# Fitting an antibody to the charged surface of ribosomal protein uL23

A surface rich in lysine, arginine and acidic side chains is awkward to bind: its charges are already well served by water, and its nonpolar patches are small and scattered. That was the problem posed by this site on large ribosomal subunit protein uL23 from the Microgenomates group. All structures and binding outcomes here came from computational prediction, and none was measured.

Target: MKHVVFKPRISEKSLDLASTGWYTFVVGNNARKEEITKAVNDLYGVTVTDVRTANVVGKERRVGKNRKVLRKSDWKKAFVRLSKGQKIDAFEVTSEGEKKT

Starting antibody Fv: VH: EVQLVESGPSLVKPSQTLSLTCSVTGDSVKSSLWNWIRKFPGNKLEFMGYILPKGYIIYKPSLKSRISITRDTSKNQYFLQLNSVTAEDTATYYCARYTQNEDEYEEYMDYWGQGTSVTVSS VL: DIQMTQTTSSLSASLGDGITISCRASQDILSFVNWYQQKPDGTVKLLIYYLNDLQSGVPSRFSGSGSGTDYSLTISNLEQEDIATYFCQQYVYTPLTFGGGTKLEIK

Residues are numbered sequentially along each chain, without an antibody numbering scheme. In the starting model, heavy-chain CDR-H2 lay against target E12, L15, D16 and V93 to E96. The acidic CDR-H3 met target R9 and K59, while the light chain reached target F6, K7, V26, K72 and W75. Each trial was built on and compared with the parent, the best design up to that point.

## Trial 1

Heavy-chain Y50W, if adopted, was predicted to hold the target about equally tightly. The tyrosine only grazed target I10, and tryptophan did the same, so the larger ring apparently found little extra surface. The parent was kept.

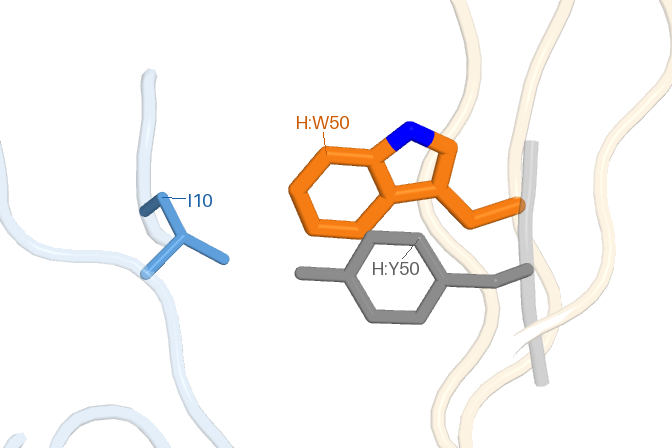
Heavy-chain Y50W near target I10, with the old side chain gray, the new one orange and target residues blue. In every panel, a dashed line is a polar contact in that particular model; some don't hold up in repeat predictions, and the text doesn't count them.

## Trial 2

The predicted consequence of heavy-chain I58M with light-chain Y50S was preserved binding. Methionine covered target I10 and V93 as isoleucine had. Serine gave up the tyrosine's packing on target K59 and K72, but kept the backbone hydrogen bond to K72 and added another. These changes may have balanced, and neither mutation was retained.

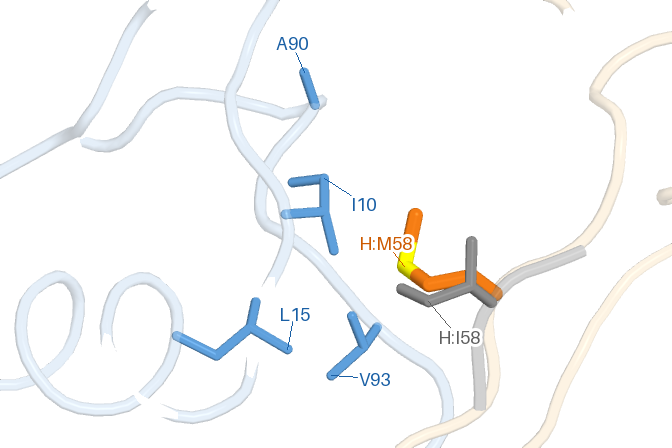
Heavy-chain I58M with target I10, L15, A90 and V93.

## Trial 3

Heavy-chain Y56L rendered the modelled binder no more or less sticky. Leucine lost the contact with target E12 and the hydrogen bond to D16, but still lay against L15 and V93 and reached S95. Nonpolar cover may have been this residue's main job. The parent stayed.

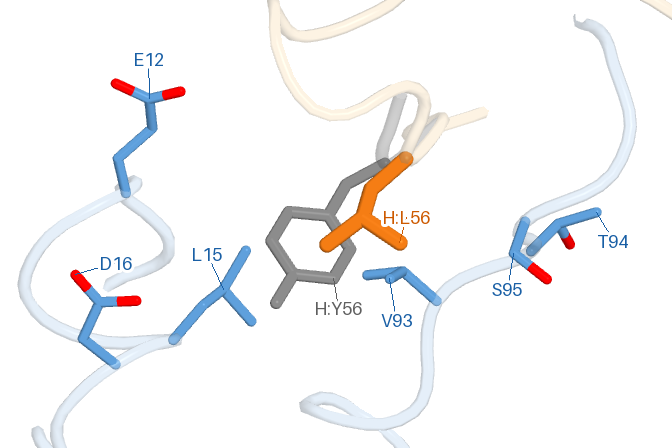
Heavy-chain Y56L with target E12, L15, D16 and V93 to S95.

## Trial 4

With light-chain V92L, the target was predicted to be held more tightly. Both CDR-L3 side chains rested on target V26, so the contacts offered no clear explanation, although the longer leucine may have fitted more closely. Elsewhere, heavy-chain D103 gained a salt bridge to target K13. Heavy-chain E102 and Y105 also formed hydrogen bonds to target S11 and K77, but both bonds had appeared earlier without benefit. This design became the parent.

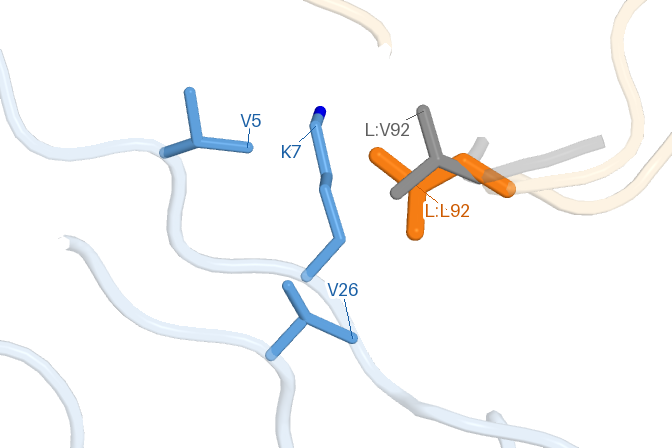
Light-chain V92L with target V5, K7 and V26.

## Trial 5

The computed consequence of heavy-chain L52F with light-chain S31G was weakened binding. Phenylalanine extended the leucine's contact with target E12 to S11 and L15. Glycine, however, lost the serine's packing on target K72 and hydrogen bonds to S73, and heavy-chain E102 let go of target R9, S11 and K13. Either mutation could have been responsible, and both were dropped.

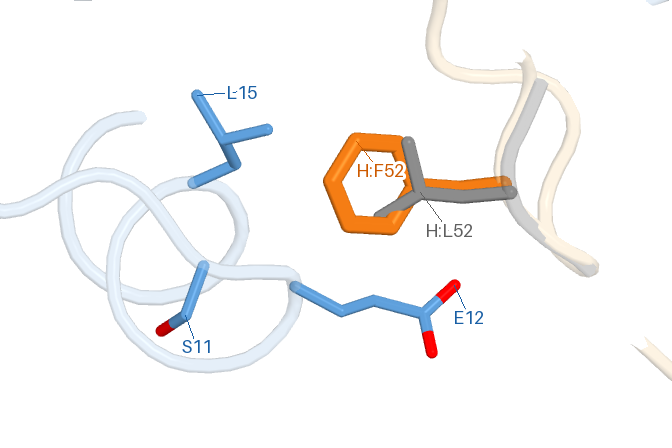
Heavy-chain L52F with target S11, E12 and L15.

## Trial 6

Light-chain L51Y left the binder about as sticky in the prediction. Leucine had leaned on target K72, whereas tyrosine made no lasting contact. The pose shifted, and heavy-chain contacts were traded: E107 gained a salt bridge to target K7, while D103 lost its bridge to K13. The parent was kept.

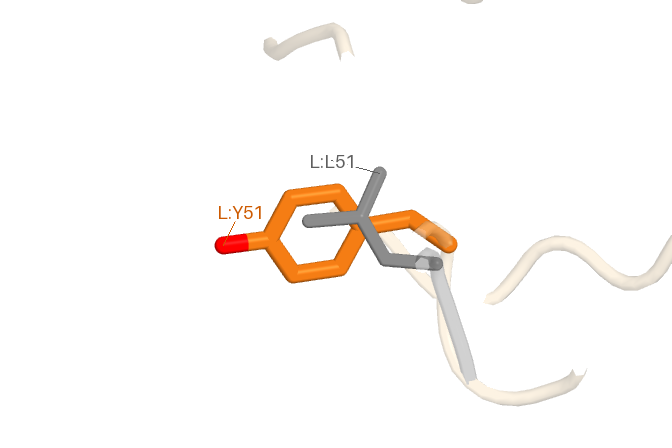
Light-chain L51Y, with the old binder laid onto the new pose and no target residue close enough to draw.

## Trial 7

Adopting heavy-chain L52M and D103E together was predicted to tighten the hold on the target. Methionine spread from target E12 onto S11 and L15, while the glutamate lost the aspartate's salt bridge to K13 and found no stable partner. Phenylalanine had reached the same three residues in trial 5, so coverage alone was no guarantee. A flexible side chain may have suited this helix surface better, but neither mutation was tested alone. Both entered the parent.

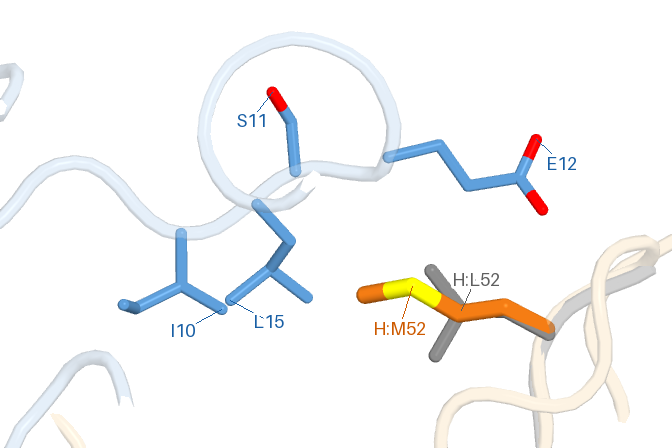
Heavy-chain L52M with target I10, S11, E12 and L15.

## Trial 8

The modelled consequence of heavy-chain P53L with I58L was essentially unchanged binding. L53 stayed against target E12 and added a backbone hydrogen bond, plausibly because leucine has the amide hydrogen that proline lacks. L58 kept target I10 but lost V93, and heavy-chain M52 slipped off target S11. The pair was not carried forward.

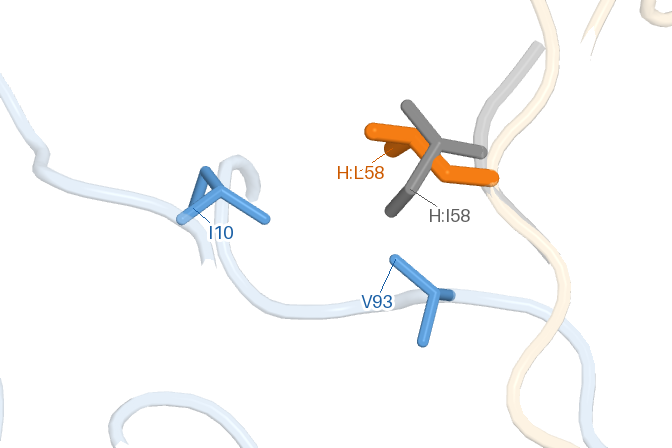
Heavy-chain I58L with target I10 and V93.

## Trial 9

Light-chain Y91W made the computed complex neither stickier nor less sticky. Tyrosine had only brushed target K7, and tryptophan had no persistent contact, suggesting that neither ring contributed much directly. The parent stayed.

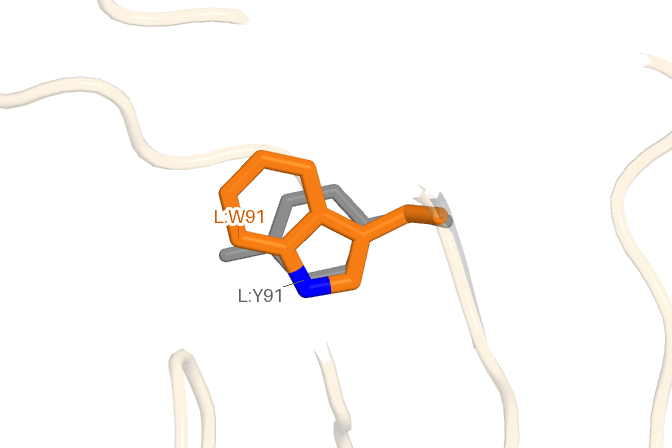
Light-chain Y91W, with no target residue close enough to draw.

## Trial 10

With heavy-chain Y56F, the target was expected to be held about as tightly. Removing the hydroxyl removed the hydrogen bond to target D16, while the ring remained against E12, L15 and V93. Together with Y56L, this suggested that the bond was dispensable, perhaps because water could replace it. Tyrosine was retained.

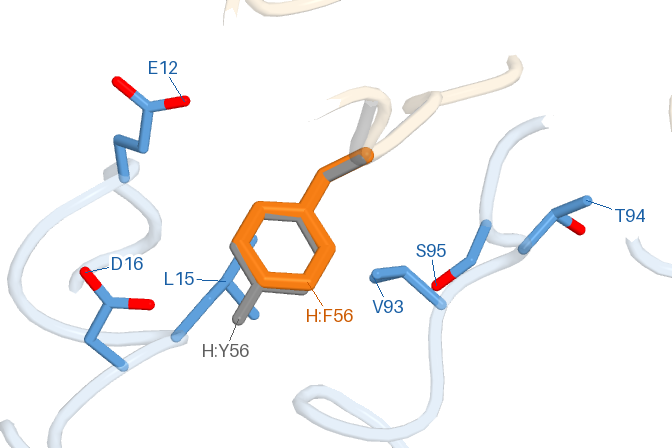
Heavy-chain Y56F with target E12, L15, D16 and V93 to S95.

## Trial 11

The predicted result of heavy-chain Y59M was preserved binding. Both side chains made only glancing contact with target T94, so there was probably little to gain or lose. The parent was unchanged.

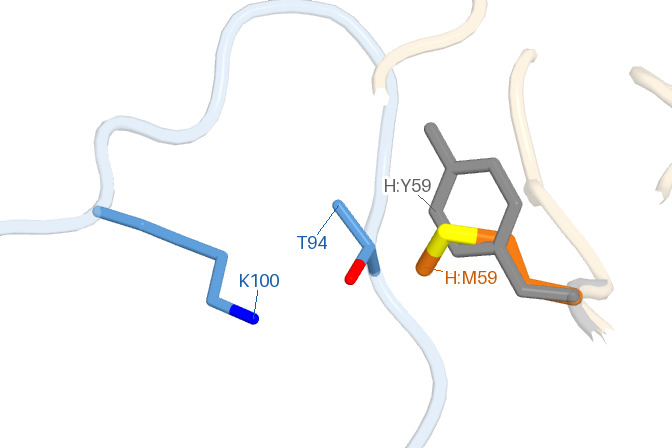
Heavy-chain Y59M with target T94 and K100.

## Trial 12

Light-chain L92D left the modelled binder about equally sticky. In this parent, leucine lay against target K7 as well as V26. Aspartate exchanged that packing for a salt bridge to K7 and kept the backbone hydrogen bond to it. Charge pairing may have compensated for the lost nonpolar contact, though contacts elsewhere changed too. Leucine stayed.

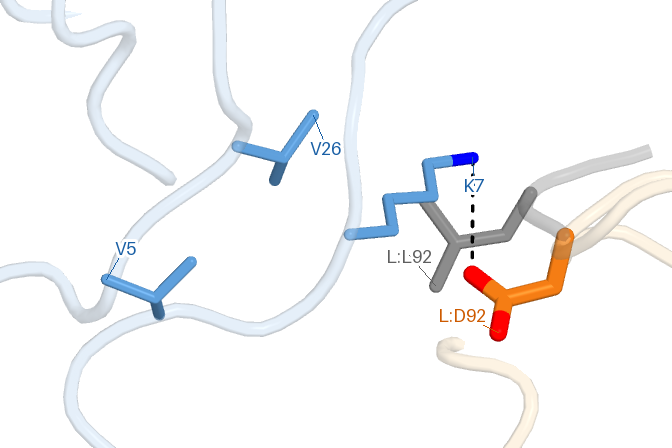
Light-chain L92D with target V5, K7 and V26.

## Trial 13

With heavy-chain Y105L, the target was predicted to be gripped more tightly. The tyrosine had packed against target R9, V56 and W75 and hydrogen-bonded to K77. Leucine kept W75 and picked up V26, and the pose shifted. Heavy-chain N101 and E102 gained backbone hydrogen bonds to target R9, while light-chain contacts around target K72 and S73 were lost. The smaller side chain probably let CDR-H3 settle against the target while covering a nonpolar patch. This design became the parent.

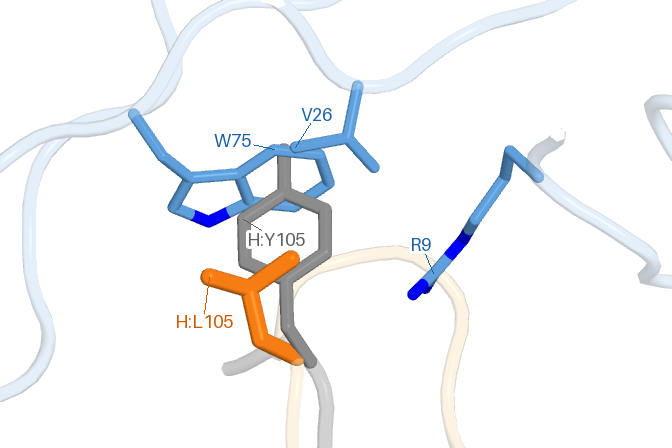
Heavy-chain Y105L with target R9, V26 and W75, the old binder laid onto the new pose.

## Trial 14

The computed consequence of light-chain L30I with V33L was maintained binding. Isoleucine met target H3 and F6 just as leucine had, and position 33 made no consistent target contact in either form. These conservative mutations were not kept.

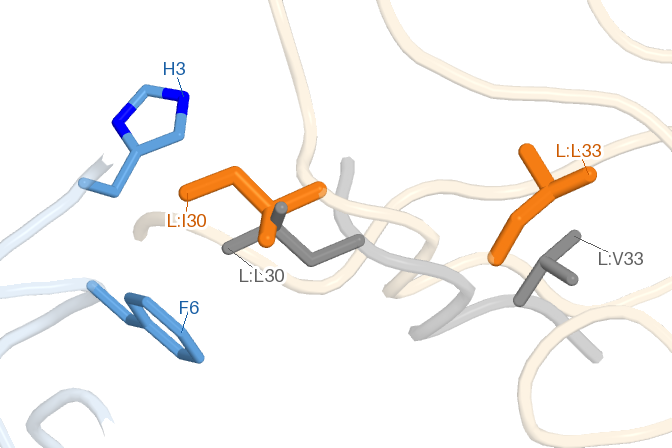
Light-chain L30I and V33L with target H3 and F6.

## Trial 15

Heavy-chain T99I rendered the binder no more or less sticky in the model. Neither residue engaged the target steadily. Heavy-chain M52 and E106 picked up contacts with target I10 and K72, respectively, without evident benefit. The parent stayed.

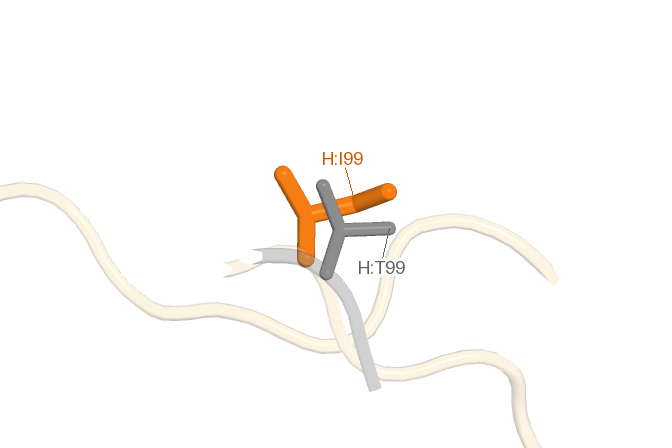
Heavy-chain T99I, with no target residue close enough to draw.

## Trial 16

Heavy-chain I57G, if adopted, was predicted to hold the target more weakly. The backbone hydrogen bond to target T94 survived, but the isoleucine's packing on T94 vanished, as did that of heavy-chain Y59. Glycine probably both uncovered this backbone pairing and made the loop more flexible. The parent was kept.

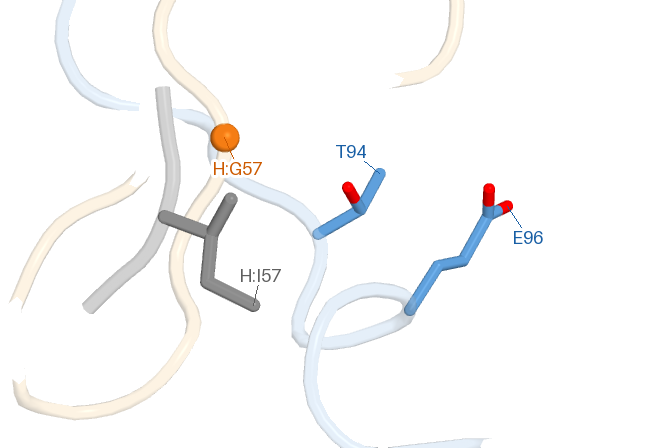
Heavy-chain I57G with target T94 and E96.

## The final design and what the target wants

The best design came from trial 13 and carried light-chain V92L with heavy-chain L52M, D103E and Y105L. Its predicted binding was far better than that of the start, and its interface was modelled with confidence.

Final sequence: VH: EVQLVESGPSLVKPSQTLSLTCSVTGDSVKSSLWNWIRKFPGNKLEFMGYIMPKGYIIYKPSLKSRISITRDTSKNQYFLQLNSVTAEDTATYYCARYTQNEEELEEYMDYWGQGTSVTVSS VL: DIQMTQTTSSLSASLGDGITISCRASQDILSFVNWYQQKPDGTVKLLIYYLNDLQSGVPSRFSGSGSGTDYSLTISNLEQEDIATYFCQQYLYTPLTFGGGTKLEIK

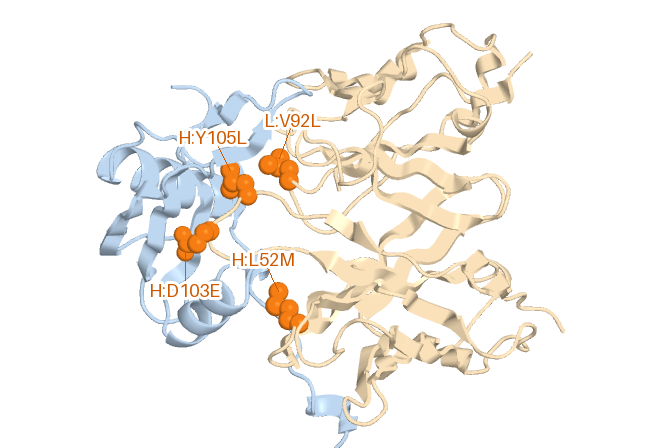
The final complex, with the target pale blue, the binder pale orange and side chains that differ from the start as orange spheres.

The predictions favored moderately sized nonpolar side chains on the target's small patches. Heavy-chain 105 preferred leucine to tyrosine, against target V26 and W75. Light-chain 92 preferred leucine to valine, although aspartate paired with target K7 did about as well. Methionine at heavy-chain 52, over target S11, E12 and L15, was favored in combination with D103E. Heavy-chain 56 accepted tyrosine, phenylalanine or leucine over target L15 and V93.

Backbone hydrogen bonds ran from heavy-chain G55 and I57 to target E96 and T94, and from CDR-H3 to target R9. Around them, heavy-chain K54 and R71 paired with target D16 and E96, while heavy-chain E104, E106 and E107 and light-chain D53 met the target's basic residues. These charged positions were never mutated, so their individual worth remained unknown.

The predictions argued against stripping heavy-chain 57 to glycine and against combining heavy-chain L52F with light-chain S31G. Larger rings at marginal contacts brought no predicted gain, and extra hydrogen bonds or salt bridges were not reliable signs of improvement. What the models favored was well-fitted nonpolar packing beside backbone pairing, with complementary charges around it.